# Fitting a nanobody to the helices of YfcL

How does a binder grip a surface that is both greasy and acidic? On YfcL, a protein from Alteromonadaceae, helices place hydrophobic side chains beside carboxylates and other polar groups. A partner has to cover the former while replacing any hydrogen bonds to water that the latter give up.

The target sequence, possibly one domain of the protein: MTEQQFIAYIEEIEQHFHQTVAEGSEQELFVSSYLNGHFDLMVSRALNLGIYSTEALDKAVRESLQQAFDNKELEPDDQQQVIRLWQRLNP

The starting nanobody: EVQLVESGGGLVQPGGSLTLSCAASGFLSRFMLIAWYRQAPGKKRELVAYITSVDIIYYMKSVKGRFTISRDNAKNSVYLQMNSLRAEDTAVYYCAANHRRRRKLYWGQGTLVTVSS

Predicted starting complex, target first:
């Protein structure tokens, strides 16, 4: 896809993050903010490498999250909530 | 452990400016985002702006172009520069921060901004 199409896709996902900061519960904000950090880092990397692929971004985000989960950063229930959120935002 | 203290509120005329500060009791790197909310009398609290740990910034539509959020990591502080103030901006302004590892949103006690002629 084009860079412009990739950026439009990214902006749509960012709107969900904004909505959660505005209206979400404390738990929803925690889960969303956690995903947002991984998402933003992988987006920055994709743009620097000129990789405008939603499939490549999905793989990068999932790998970044899995590395964090393997380091026991989150309780298993929180891990599941983060993965479910990503699936909802990136079907 | 985590403390957030707002300052800089006051009485100002329409069209005037104020700078709000949110001072944290330690490094800002502990937080995934820091946000300003406001609550006017008789209304629900609403999001004004936020800044993430990687400088992604959001503004609510009614303040975009008039307000600027910024961060000074050396001073452990976040600022809200408010320009072209209107009566509708009258509210108690709160900073809040979402800790990187805890299921808790930390709040300051608020600072009152009154825009009145």
């Amino acid at each position: 896809m084009t860079e412009q199409q990739f950026i439009a896709y990214i902006e749509e996902i960012e709107q969900h993050f904004h909505q959660t900061v505005a209206e979400g519960s404390e738990q929803e904000l925690f889960v969303s903010s956690y995903l947002n950090g991984h998402f933003d880092l992988m987006v920055s990397r994709a743009l620097n490498l000129g990789i405008y692929s939603t499939e490549a971004l999905d793989k990068a985000v999932r790998e970044s999250l899995q590395q964090a989960f393997d380091n026991k950063e989150l309780e298993p229930d929180d891990q599941q909530q983060v993965i479910r959120l990503w699936q909802r935002l990136n079907p | 452990e985590v403390q957030l203290v707002e300052s800089g509120g006051g009485l100002v005329q329409p069209g005037g400016s104020l700078t709000l500060s949110c001072a944290a009791s330690g490094f800002l790197s502990r937080f995934m985002l820091i946000a300003w909310y406001r609550q006017a009398p008789g209304k629900k609290r609403e999001l004004v702006a936020y800044i993430t740990s990687v400088d992604i910034i959001y503004y609510m539509k009614s303040v975009k172009g008039r307000f600027t959020i910024s961060r000074d990591n050396a001073k452990n502080s976040v600022y809200l520069q408010m320009n072209s103030l209107r009566a509708e901006d009258t509210a108690v302004y709160y900073c809040a921060a979402n800790h990187r590892r805890r299921r808790k949103l930390y709040w300051g006690q608020g600072t009152l901004v009154t825009v009145s002629s």

All structures and binding effects here are computed predictions, not laboratory measurements. Numbering is sequential along each chain and follows no antibody scheme. Substitutions are always in the binder, and each variant is compared with the parent sequence, the best design up to that point.

## CDR3 and the surface around target F30

After I56T/R103K, how well does the nanobody bind?

Result: Much better, by prediction. Binder T56 still rests against target D40 and adds a hydrogen bond that isoleucine's side chain cannot make, while binder V54 gains contact with target L41. K103, like the arginine before it, lies against target F30 and forms a salt bridge with target D78. The new hydrogen bond plausibly helps, though neither substitution is tested alone. Both enter the parent sequence.

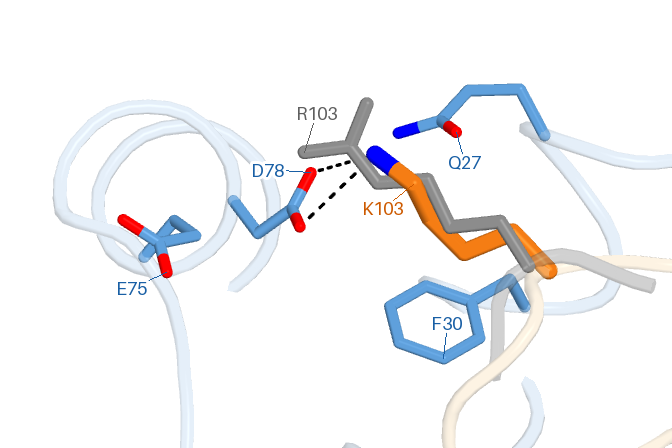
R103K, with the old side chain gray, the new one orange, and target Q27, F30, E75 and D78 blue. Throughout, dashed lines are the polar contacts of just the one model drawn; the discussion ignores those that don't recur across predictions.

Does L33Q/N98Q/K103D make the association less stable?

Result: Yes, it is predicted to be far less stable, and no reliable pose emerges. In the parent, binder L33 covers target V21, and binder N98 touches target L29 and hydrogen-bonds to target S33. The variant makes the first polar, lengthens the second and puts a negative charge at 103, where target D78 would probably repel it.

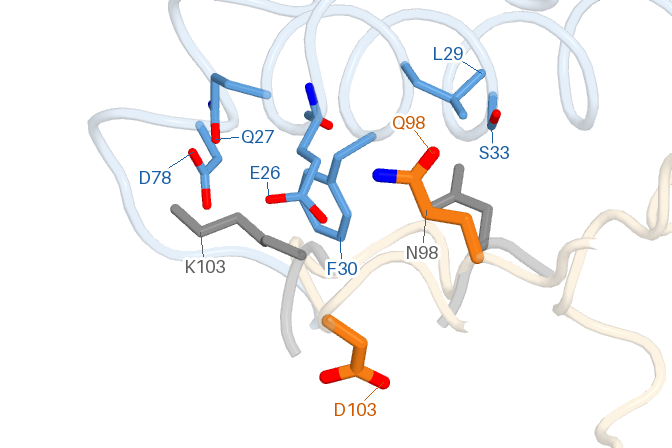
K103D and N98Q, overlaid on the parent's pose near target L29, F30, S33 and D78.

What should Y50S/K103Y do to complex formation?

Result: It is predicted to be strongly disfavored, with no trustworthy pose. Serine lacks the ring that binder Y50 sets against target V21, and tyrosine at 103 cannot form a salt bridge with target D78. Either loss could matter.

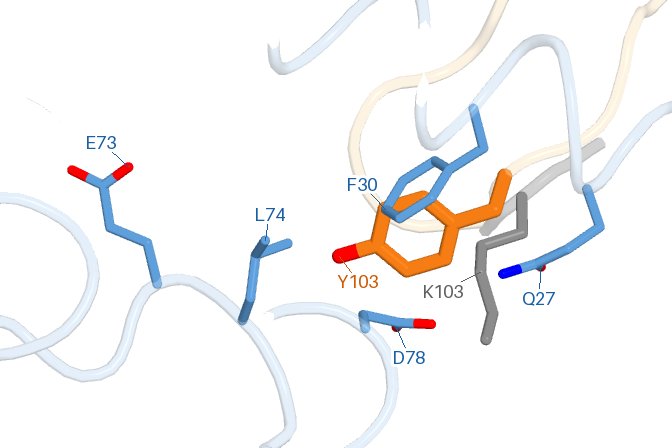
K103Y, overlaid on the parent's pose near target Q27, F30 and D78.

## CDR1, CDR2 and the helical face

Does A35S/Y58N make this a weaker binder?

Result: Yes, it is predicted to be weaker. Binder position 35 loses its marginal contact with target V21, and N58 only grazes target H18, against which the tyrosine rested. Thinner coverage of this helix may be the cost.

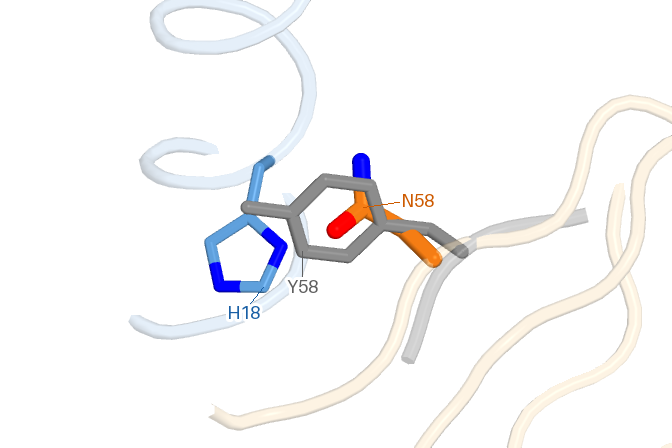
Y58N beside target H18.

What does M32I/T56I/K103S do to affinity?

Result: Predicted affinity falls sharply, and the binder cannot be placed with confidence. The parent's flexible M32 spans target F30, S33 and Y34, where branched isoleucine may fit poorly. The other substitutions remove the hydroxyl that bonds to target D40 and the charge that pairs with target D78.

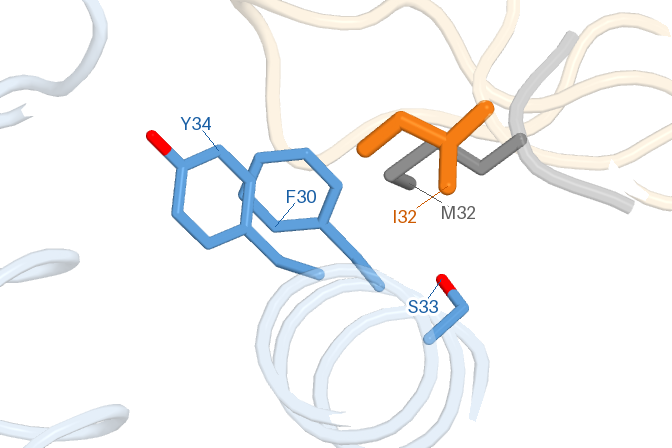
M32I beside target F30, S33 and Y34.

How well does the nanobody bind after Y50P/N98L?

Result: Far less well, by prediction. Binder P50 scarcely reaches target V21. L98 lies against target L29 and F30 but gives up the hydrogen bond to target S33, and binder V54 loses target L41. Proline may also distort the backbone.

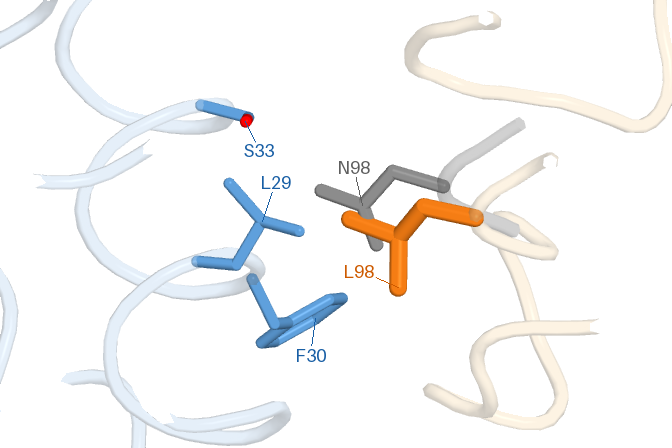
N98L beside target L29, F30 and S33.

Does L33F/T56K/Y58L destabilize the complex?

Result: Yes, modelled stability drops steeply, despite new contacts. Binder F33 reaches target L29 and S33 as well as V21, K56 forms salt bridges with target E14 and D40, and L58 stays against target H18. However, T56's hydrogen bond is gone, and binder L105 loses both its backbone hydrogen bond to target E26 and its contact with target L29. The larger side chains may be nudging CDR3 out of place.

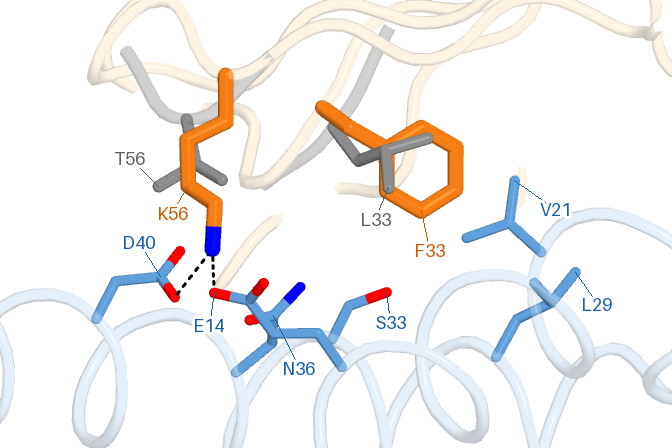
L33F and T56K among target E14, V21, L29, S33 and D40.

## Target H18, D40 and D78

How should I57L/Y58S/Y59F affect complex formation?

Result: It is predicted to be favored. Binder S58 hydrogen-bonds to target H18 in place of the tyrosine's packing, and F59 brushes the same histidine. Position 57 has no lasting target contact before or after. A small hydroxyl may suit the histidine's ring nitrogens, but the gain belongs to the three substitutions together, and all join the parent sequence.

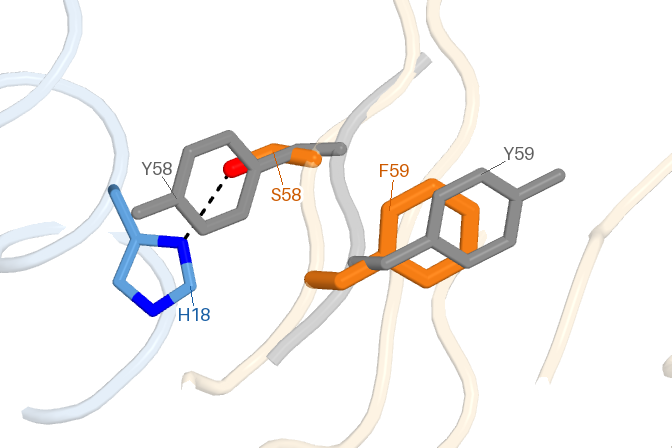
Y58S and Y59F beside target H18.

Is the N98D/K103T variant a weaker binder?

Result: Yes, it is expected to be much weaker, and its pose is uncertain. The parent's K103 now hydrogen-bonds to target Q27 besides engaging F30 and D78, a combination that short, neutral threonine is unlikely to match. Aspartate at 98 swaps the amide that bonds to target S33 for a negative charge facing an already acidic protein.

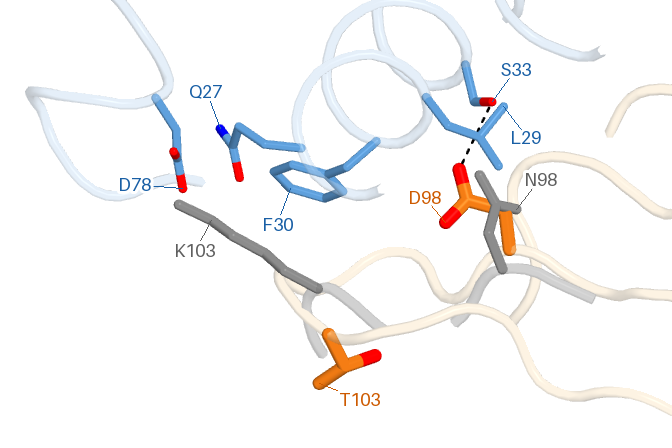
N98D and K103T with target Q27, L29, F30, S33 and D78.

What happens to affinity with V54L/F59W/R101G?

Result: Computed affinity goes down. Binder L54 meets target L41, while W59 only skims target E11 and G101 only skims target F30. Elsewhere, binder L33 gains target S33, and binder T52 touches target N36 and hydrogen-bonds to target D40. In exchange, T56 lets go of that aspartate and S58 loses its bond to target H18, losses that seem to outweigh the gains.

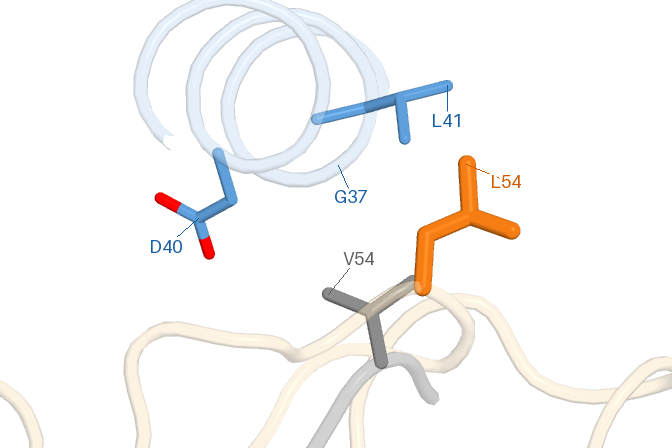
V54L near target G37, D40 and L41.

After S58T/R101S, how well does the nanobody bind?

Result: It is predicted to bind far less well. Binder T58 touches target H18 without serine's hydrogen bond, perhaps because the extra methyl group turns the hydroxyl away. S101 drops faint contacts with target F30 and E73. Binder L47 and T56 also lose their packing against target H18 and D40, respectively, although K103 gains some against target D78.

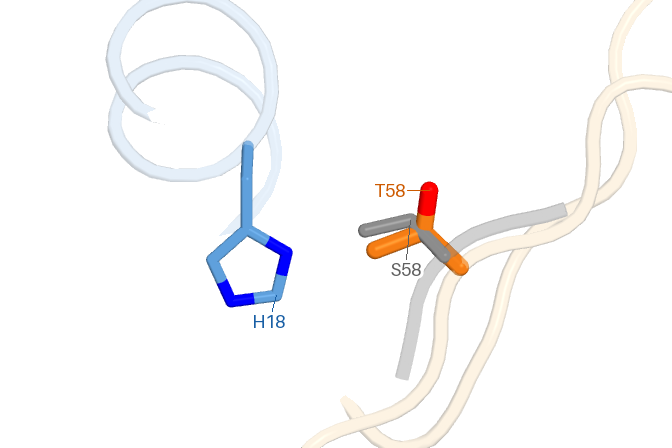
S58T beside target H18.

## The hydrophobic patches at target F30 and V21

Does M32L make the association less stable?

Result: No, predicted stability is about the same. Binder L32 covers target F30, S33 and Y34 just as methionine does, and K103 adds packing against target D78. The sulfur appears dispensable, but with no clear gain the parent sequence keeps M32.

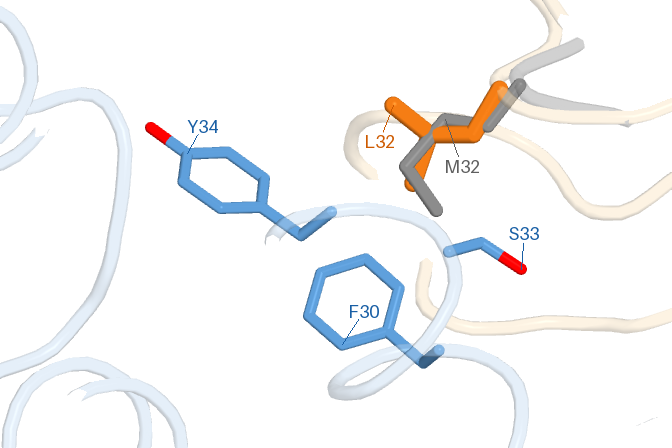
M32L beside target F30, S33 and Y34.

What is the outlook for complex formation with Y50V?

Result: It is predicted to be strongly disfavored. In this parent, binder Y50 lies against target H18 and V21 and hydrogen-bonds to the histidine's backbone. Valine keeps only the V21 contact, and binder T56 loses its packing against target D40. This single substitution suggests that hydrophobicity cannot stand in for tyrosine's reach and hydroxyl.

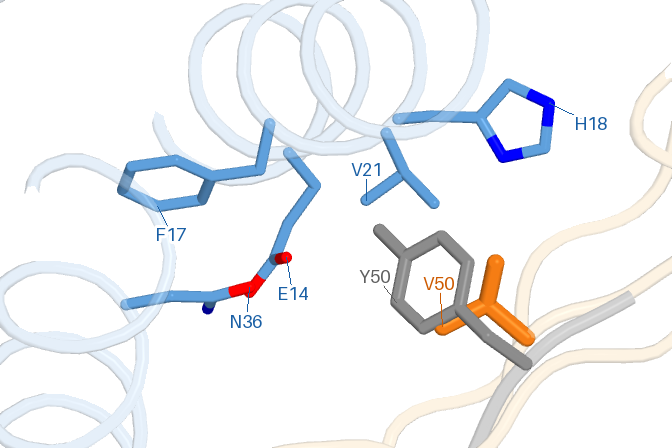
Y50V with target F17, H18 and V21.

Does Y50K weaken the binder?

Result: Yes, greatly, by prediction, and no dependable pose is found. Lysine is long and can donate hydrogen bonds, but it has no flat ring, and its charge may be costly to bury beside target V21.

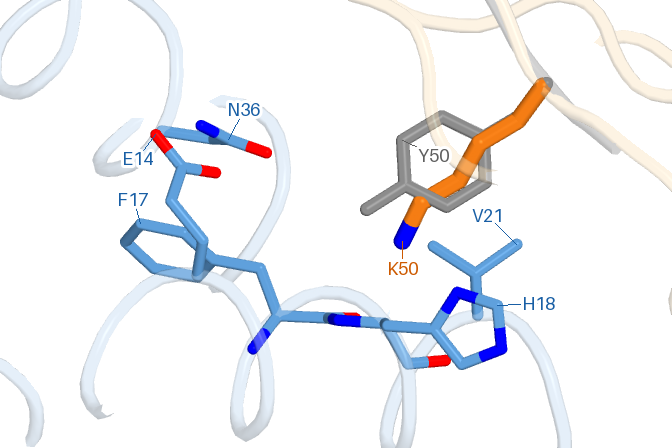
Y50K with target E14, H18 and V21.

What does Y50H/S58Y/F59E do to affinity?

Result: Modelled affinity is greatly reduced. Binder H50 touches target V21 and hydrogen-bonds to target H18, but lacks tyrosine's packing and backbone bond there. Y58 trades serine's hydrogen bond for packing, E59 makes no stable contact, and binder L47 slips off target H18. The fit around that histidine appears to suffer, though no single substitution can be blamed.

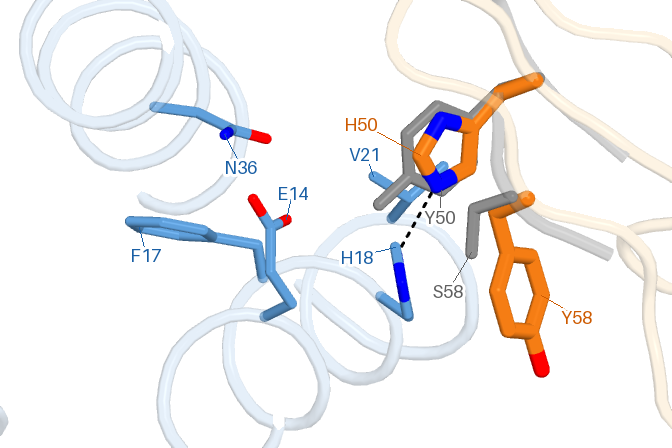
Y50H and S58Y near target F17, H18 and V21.

How well does the nanobody bind after R102T?

Result: Better, by prediction, and T102 is carried forward. Binder R102 only brushes target F30, and threonine has no persistent target contact, so the contacts do not explain the gain.

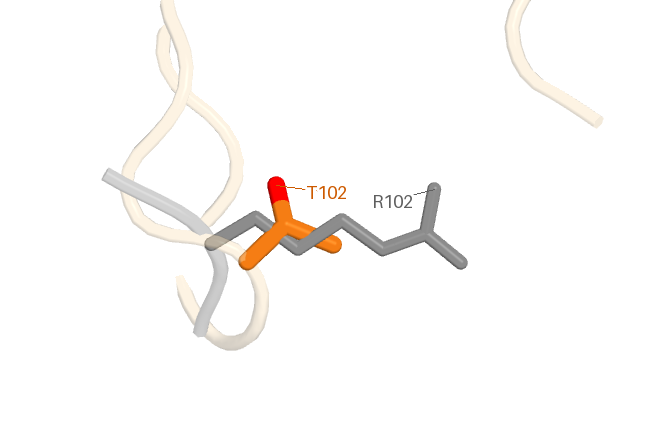
R102T, with no target residue close enough to be drawn.

## What YfcL wants from a binder

The best design of the series carries I56T/I57L/Y58S/Y59F/R102T/R103K. It is predicted to bind far better than the start, with a confidently modelled interface.

Its sequence: EVQLVESGGGLVQPGGSLTLSCAASGFLSRFMLIAWYRQAPGKKRELVAYITSVDTLSFMKSVKGRFTISRDNAKNSVYLQMNSLRAEDTAVYYCAANHRRTKKLYWGQGTLVTVSS

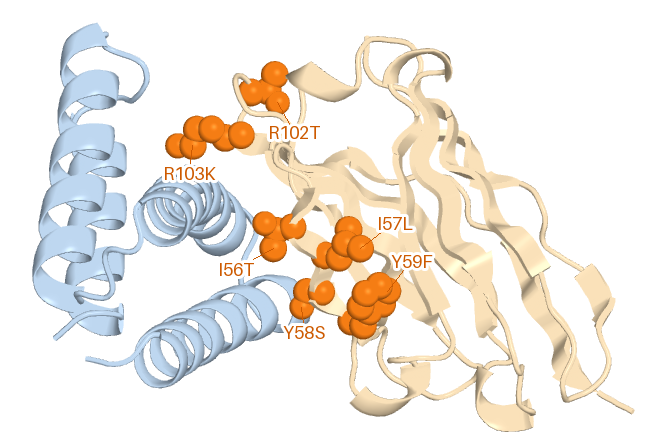
The final complex, with the target pale blue, the binder pale orange and side chains that differ from the start as orange spheres.

The predictions favor hydrophobic contacts surrounded by well-placed polar groups. The clearest preference is tyrosine at binder position 50, covering target H18 and V21 and bonding to the backbone. Binder L33 and framework L47 share this patch, and framework Y37 hydrogen-bonds to the backbone of target V21. At position 32, either methionine or leucine covers target F30, S33 and Y34.

The polar preferences are less certain because they come from combined substitutions. The favored design has threonine at 56 for target D40, serine at 58 for target H18 and asparagine at 98 for target S33. A long, positive side chain at 103 crosses target F30 to reach D78, while binder L105 holds target E26 and L29.

The predictions argue against replacing Y50 or N98, removing the charge at 103, or adding bulk that wins new contacts at the expense of existing hydrogen bonds.